An arginine on one strand of the target, a MaoC-like domain-containing protein, sits amid a patch of basic side chains and faces the acidic flank of a 70-residue helical minibinder. All structures and outcomes here reflect how a structure prediction model sees the interface, and none is a laboratory measurement.

Target sequence: MYTLGKTFRELTIGEQAGHSKTIAETDVYNFAGITGDFNPVHVDEVFAHSFGLQGRIAHAGIAPAMIAPVIGMKLPGVGSMVLSMEIGFHAPIYIGDTIFAKAEVSAKFADTRQVELTLSWHNQRGELVSDGKAVVLPPKAASKKRLAERLRSLDNTETAQEPRV

Starting binder sequence: GLTLDDVRALFEQYRRVQEASGDEDWSESEIEDDFIEYAKDYADGHFPPGSPEAVRLIELAREFLALRNQ

Folding the sequences together gives this model.
Amino acid sequence: MYTLGKTFRELTIGEQAGHSKTIAETDVYNFAGITGDFNPVHVDEVFAHSFGLQGRIAHAGIAPAMIAPVIGMKLPGVGSMVLSMEIGFHAPIYIGDTIFAKAEVSAKFADTRQVELTLSWHNQRGELVSDGKAVVLPPKAASKKRLAERLRSLDNTETAQEPRV
Amino acid sequence: GLTLDDVRALFEQYRRVQEASGDEDWSESEIEDDFIEYAKDYADGHFPPGSPEAVRLIELAREFLALRNQ
């Protein structure tokens, strides 16, 4: 059984959560495999150098991929829905870079129960690689009660049912 | 001060927000519970914590729901 994340009421402006990861060659190739994006800047070291890069770079999509578990598992957590996301890209991510992704609650909109997160990604050299914002819908306290009641109702129905051939 | 008419307007606003979020299969009991949470969220965004207005809004929201059920 999963515990739902923080509700609108439980979230505080200034709260932060993050995720860091060293970007390995296998991460880039797995992302290429999932997306079909085999642009040679990601998978061909010789081409990347010839193109003027310092080596193969990760897909820009790594940034949203890294922040998704922050939102969905940490802040607000399980049951959150991302409504929108804007991301700016400022520097390439090289294989071997360690990326620090962070989300911070920057605004709360009581009328719609939406929350704005400010997003940042820095590398191990302190450079801002990407930044952005997301608007999210936190889980509702009522959803926990609804789920428990539905599970109880389904259990009672299944124990009383009559089978048909 | 706050009145039952103010709460009625707030409930109409809540219903539009709730419908826009796609939560269409909720029972009346679930809607009422969620409206109370919405009213608390609204109060936190519009009134100081523990203020007379915040407390009064929640009291009126419960009264509104009781009257709505007859």
């Amino acid at each position: 059984m999963y515990t739902l994340g923080k509700t609108f009421r439980e979230l505080t402006i200034g709260e932060q959560a993050g995720h860091s990861k060293t970007i390995a060659e296998t991460d880039v190739y797995n992302f290429a495999g999932i997306t079909g994006d085999f642009n040679p800047v990601h998978v061909d070291e010789v081409f990347a150098h010839s193109f003027g890069l310092q080596g193969r770079i990760a897909h820009a999509g790594i940034a949203p991929a890294m922040i998704a578990p922050v939102i969905g598992m940490k802040l607000p957590g399980v049951g959150s829905m991302v409504l929108s996301m804007e991301i700016g890209f400022h520097a390439p991510i090289y294989i071997g870079d360690t990326i620090f992704a962070k989300a911070e609650v920057s605004a709360k909109f009581a009328d719609t129960r939406q929350v704005e997160l400010t997003l940042s990604w820095h590398n191990q050299r302190g450079e801002l690689v990407s930044d952005g914002k997301a608007v999210v819908l936190p889980p509702k306290a009522a959803s926990k009660k609804r789920l428990a009641e539905r599970l109880r109702s389904l259990d009672n129905t299944e124990t009383a049912q009559e089978p048909r051939v | 001060g706050l009145t039952l008419d103010d709460v009625r307007a707030l409930f109409e606003q809540y219903r539009r927000v709730q419908e826009a979020s796609g939560d269409e299969d909720w029972s009346e009991s679930e809607i009422e519970d969620d409206f109370i949470e919405y009213a608390k969220d609204y109060a936190d965004g519009h009134f100081p914590p523990g203020s007379p207005e915040a407390v009064r809004l929640i009291e009126l929201a419960r009264e509104f729901l009781a009257l709505r059920n007859q």

That arginine is target R113, and its basic neighbors are R9, K140, K145 and R146. The binder meets them mainly through its second helix and the preceding loop. Each mutant is built on and compared with the reference, the best design up to that point, initially the starting binder.

The first mutant combines Q13E, K40Q and D44W. Binder Q13 grazes target D111, while K40 lies against target R9 and D44 forms a salt bridge with it. The mutant ranks far worse and cannot be placed reliably. Losing the bridge, or bringing an acid near D111, may be responsible.

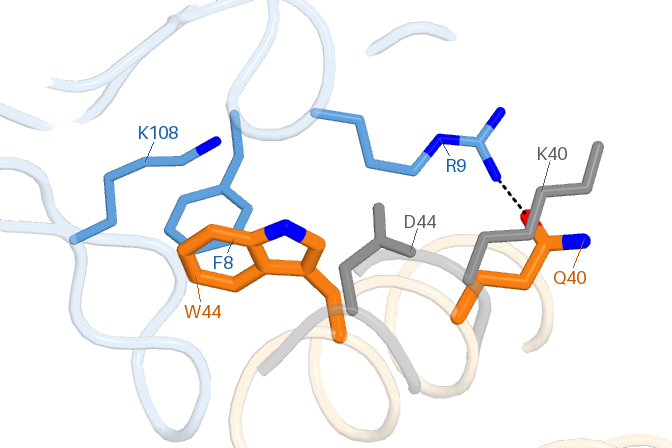
D44W and K40Q near target F8, R9 and K108, with old side chains gray, new ones orange and target residues blue. Only one of the repeated predictions is pictured each time, with dashes for its possible hydrogen bonds; a bond that most other predictions lack is treated as absent in the text.

S21D, D33S and E37Y come next. Binder S21 brushes target L137 and K140, D33 pairs with K145, and E37 rests on A141. The calculation strongly disfavors the set and finds no dependable binding mode. Serine cannot replace the charge pair with K145, but the blame cannot be assigned to one mutation.

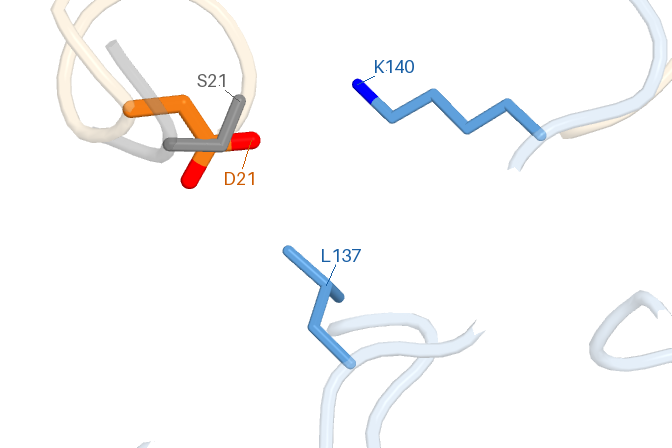
S21D, overlaid on the reference pose, near target L137 and K140.

D41W alters a second-helix aspartate that touches target F8 and bridges to R113. This mutation alone is expected to hurt greatly, leaving the binder's placement uncertain. The indole removes the charge and is probably too large for the space between these residues.

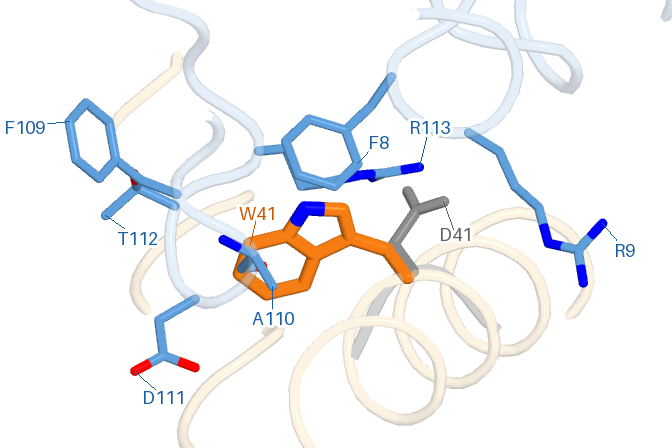
D41W, overlaid on the reference pose, among target F8, R9, A110 and R113.

W26F is paired with D41R. Binder W26 lies in the loop, against target K140, A142 and R146, and D41 again starts beside F8 and R113. The pair ranks far lower, with no trustworthy complex. A long cation between target arginines is plausibly repelled, and the smaller ring at 26 may also cost contact.

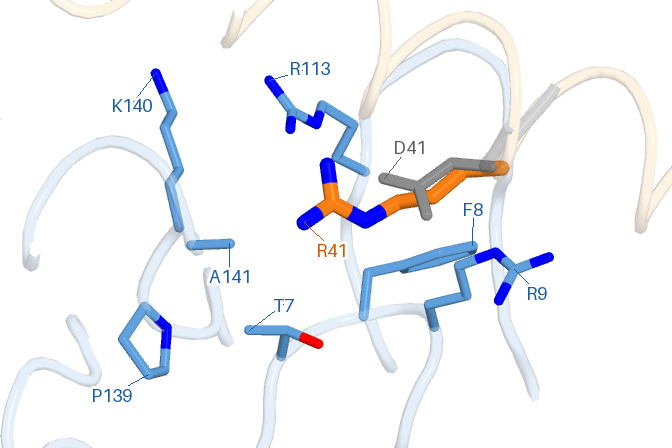
D41R, overlaid on the reference pose, near target F8, R9 and R113.

D33W and D41Y replace the aspartates that pair with target K145 and R113, respectively. The result ranks far worse, and the model settles on no clear arrangement. Neither ring can form a salt bridge, and tyrosine may crowd position 41 as tryptophan seems to.

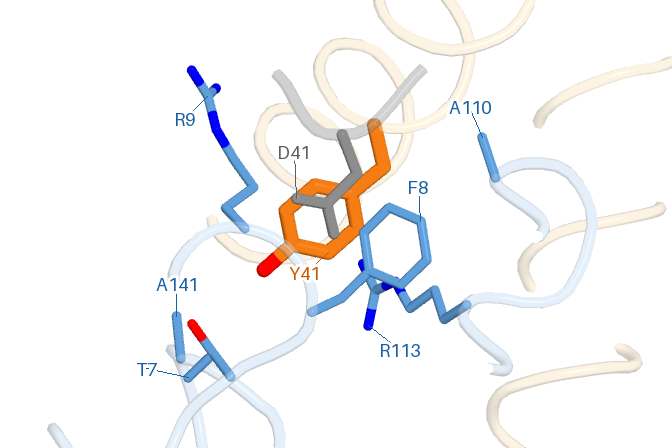
D41Y beside target F8, R9, A110 and R113.

D34E and E37D change side-chain length while keeping charge. Binder D34 bridges target R113 and K140 and touches A142, and E37 contacts A141. The calculation disfavors the exchange. E34 keeps the R113 bridge but merely rests against K140, and D37 hardly reaches the target. Although D41 gains a bridge to R9, the result suggests that reach matters as well as charge.

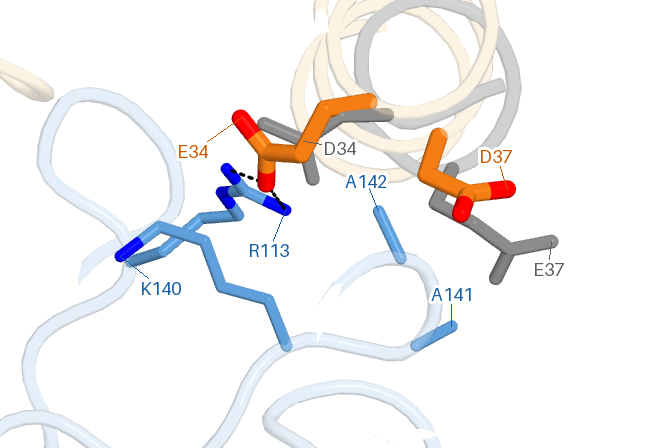
D34E and E37D with target R113, K140, A141 and A142.

Q18E and D23E are made together. Binder Q18, in the first helix, has no persistent partner, and loop residue D23 pairs with target K140. This mutant ranks higher and becomes the reference. E18 bridges both R113 and K140, E23 disengages, and D41 switches its bridge from R113 to R9. An acid shared between these cations is the likely benefit, though neither mutation is tested alone.

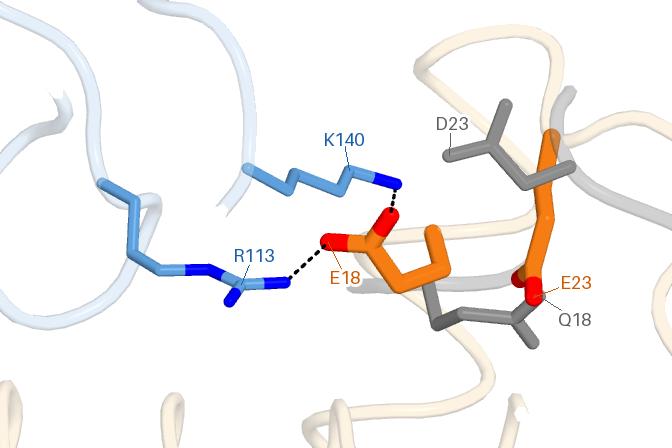
Q18E and D23E with target R113 and K140.

K40L replaces a lysine that now meets target R9 through a backbone hydrogen bond. The ranking is essentially unchanged, so the reference stands. Leucine keeps that bond and leans on R9, and binder E37 gains a bridge to R113, but these contacts bring no evident advantage.

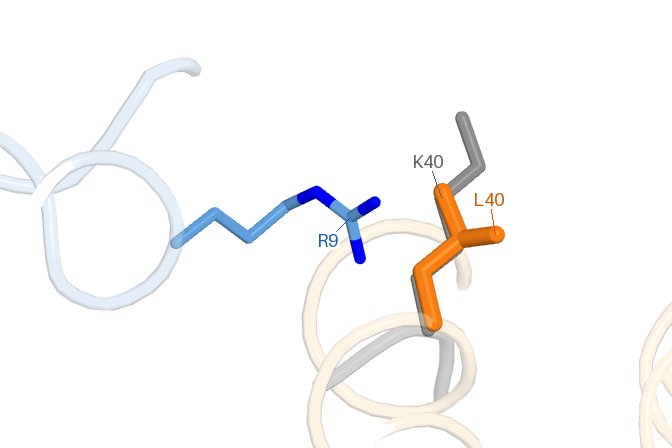
K40L beside target R9.

The next mutant carries D25E, D33E and D34Q. Binder D25 skims target R146, D33 pairs with K145, and D34 bridges R113 and touches A142. Together the mutations are expected to hurt. E33 keeps its bridge and E25 makes a backbone hydrogen bond with R146, but Q34 and E18 both lose their bridges to R113. Neutralizing position 34 is a plausible cause, despite new bridges from E24 to R146 and D41 to R113.

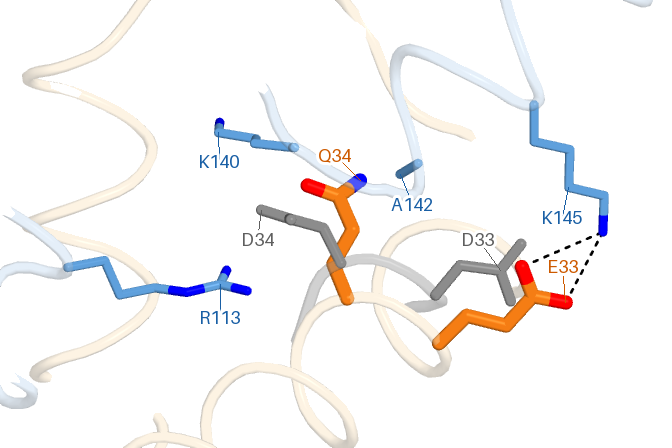
D34Q and D33E with target R113, K140, A142 and K145.

E30W, K40D and D41F are combined. Binder E30 pairs with target R146, K40 hydrogen-bonds to R9, and D41 bridges R9 while touching F8 and R113. The combination ranks far lower and yields no credible docked structure. Another ring at 41 and the lost R146 bridge are both suspects.

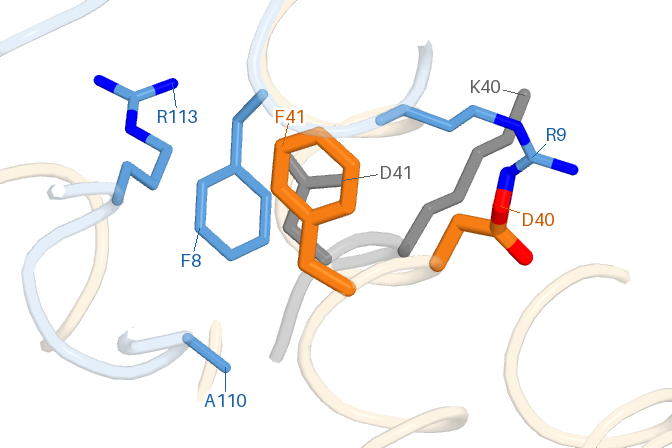
D41F and K40D near target F8, R9, A110 and R113.

S21Y enlarges a first-helix serine that only just reaches target L137. The calculation is indifferent, and the reference is retained. The ring settles against target L83 and L137, a reasonable hydrophobic match, so the contacts do not explain the lack of gain.

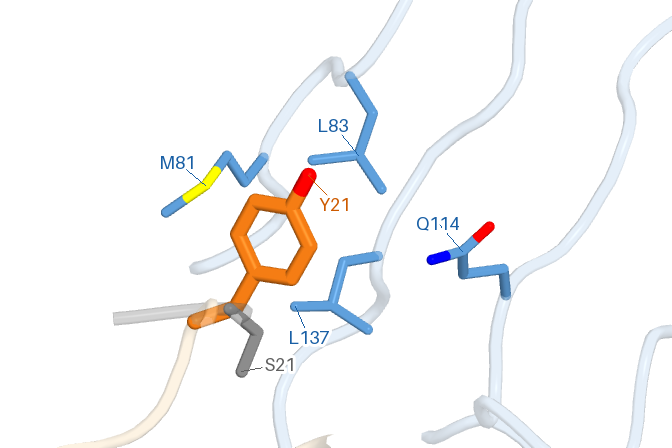
S21Y near target M81, L83, Q114 and L137.

D41T changes the aspartate lying between target F8, R9 and R113. It is favored by the calculation and enters the reference. T41 nestles against F8, R9 and A110, while binder E37 takes over the bridge to R9. A small, partly nonpolar side chain seems to suit this spot, which implies that the larger replacements suffer from more than lost charge.

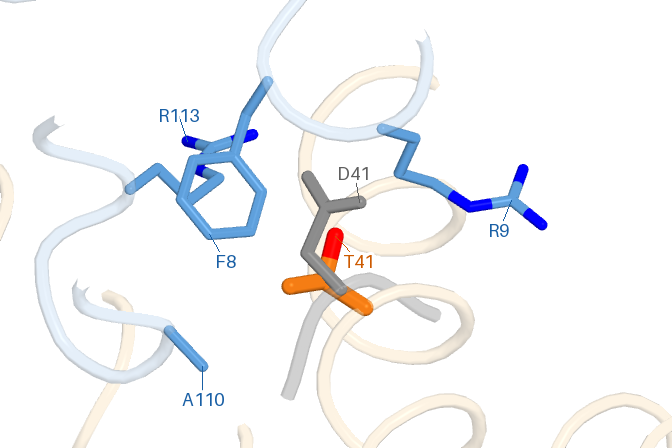
D41T among target F8, R9, A110 and R113.

S21Y and K40L are then joined with the reversion T41D. In the reference, binder S21 has no stable contact, K40 lies against the like-charged target R9, and T41 touches F8, R9 and A110. The mutant ranks worse. Y21 covers L83 and L137, L40 scarcely meets R9, and D41 bridges R9 but leaves A110. Since the other mutations were each neutral earlier, the reversion probably explains the decline.

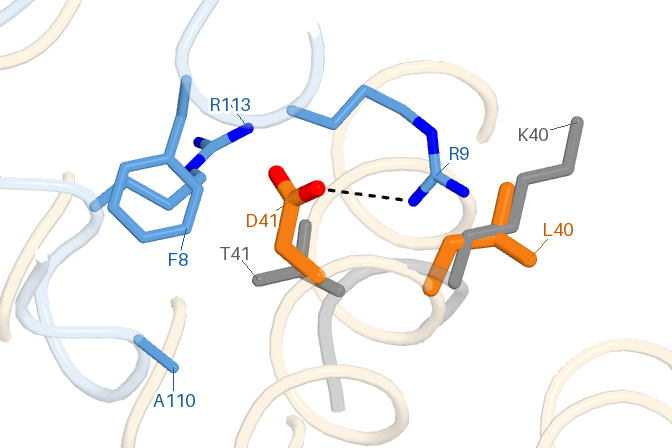
T41D and K40L with target F8, R9, A110 and R113.

K40L alone, now alongside T41, removes the positive charge next to target R9. It ranks about level with the reference and is not kept. Leucine maintains the contact, but binder E37 loses its bridge to R9, perhaps offsetting any relief from repulsion.

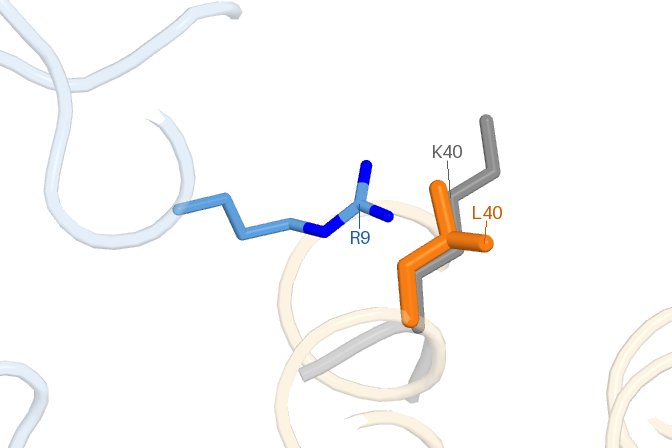
K40L next to target R9.

S21Y and K40L are next combined with G45D. Neither S21 nor G45 of the binder engages the target consistently, and K40 adjoins R9. This set ranks better, and all three mutations pass into the reference. Y21 hydrogen-bonds to target Q114 and the T112 backbone while resting on L137, L40 stays against R9, and D45 reaches A110. Binder D34 regains its K140 bridge, and V17 leaves T112. G45D is the new ingredient, but it is never isolated and the gain may be cooperative.

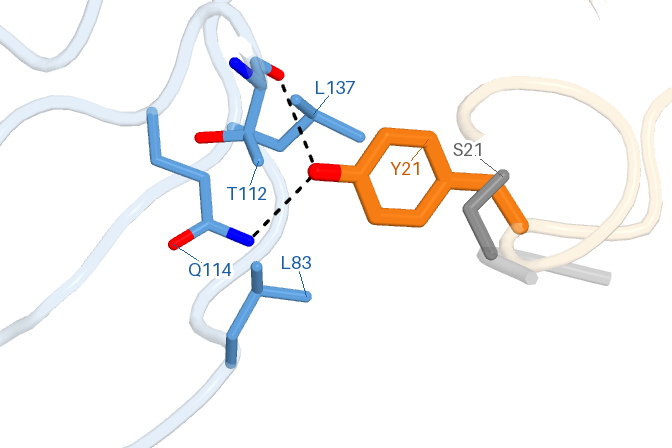
S21Y with target L83, T112, Q114 and L137.

E18K, Y21N and D45N follow. Binder E18 bridges target R113 and K140, Y21 engages T112, Q114 and L137, and D45 touches A110. The calculation heavily disfavors this mutant. Both asparagines preserve their predecessors' contacts, whereas K18 finds no partner, and E23 replaces D34 in pairing with K140. Charge reversal beside the target's cations is the likeliest explanation.

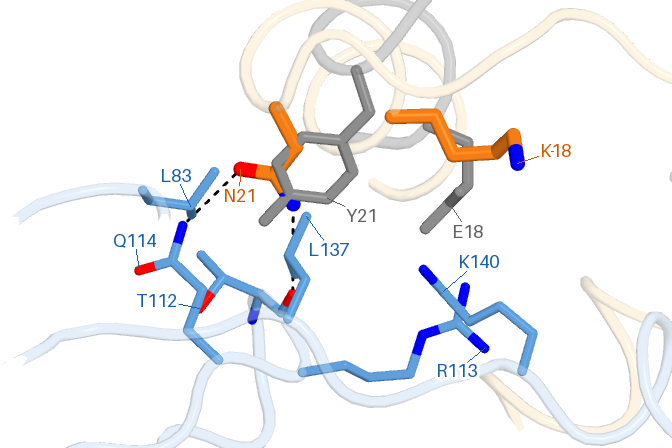
Y21N and E18K near target T112, R113, Q114, L137 and K140.

Another mutant has Y21Q, E37Q and T41D. Binder Y21 starts with the same partners, E37 bridges target R9 and touches A141, and T41 contacts F8 and A110. These are expected to hurt considerably. Q21 drops the Q114 hydrogen bond, Q37 lets go of R9, and D41 trades A110 for an R9 bridge. L40 also leaves R9, and D34 loses its K140 bridge. The losses may add up, and their shares are unknown.

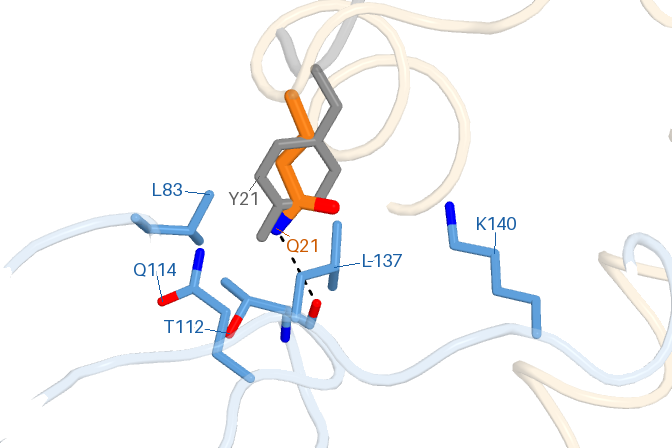
Y21Q near target L83, T112, Q114, L137 and K140.

Q13K and D44W alter a binder glutamine at the fringe of target D111 and an aspartate paired with R9. The mutant ranks far lower. K13 forms a salt bridge with D111, but W44 makes only glancing contact with R9, and the Y21–T112 hydrogen bond and D34–K140 bridge disappear. Both mutants containing D44W fare badly, which points to a need for the acid without proving it.

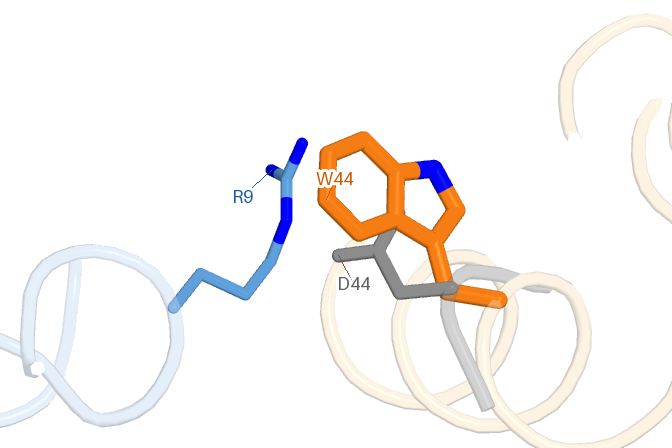
D44W beside target R9.

The best design overall is the reference carrying Q18E, S21Y, D23E, K40L, D41T and G45D. It ranks far higher than the starting binder, and its interface is predicted with confidence.

Final binder sequence: GLTLDDVRALFEQYRRVEEAYGEEDWSESEIEDDFIEYALTYADDHFPPGSPEAVRLIELAREFLALRNQ

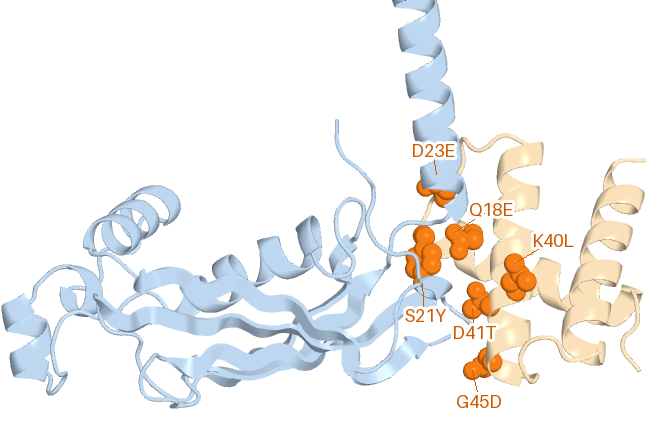
The final complex, with the target pale blue, the binder pale orange and side chains that differ from the start as orange spheres.

Against this target, the predictions favor acids of suitable length facing the basic residues. Binder E18 and D34 share target R113 and K140, E37 and D44 pair with R9, D33 meets K145, and D25 and E30 meet R146. Binder W26 lies against K140 and A142, and Y38 against D111 and R113, with a hydrogen bond to the D111 backbone. Much of the support for these residues comes from modelled contacts and combined mutations.

The clearest preference is at binder position 41, where a compact threonine against target F8 and A110 ranks above aspartate. Y21, L40 and D45 are favored as a group, although the first two change little separately. The predictions argue against large side chains at 41 and, less directly, against a cation at 18, altered lengths at 34 and 37, and removal of the acids at 30, 33, 34, 37 or 44.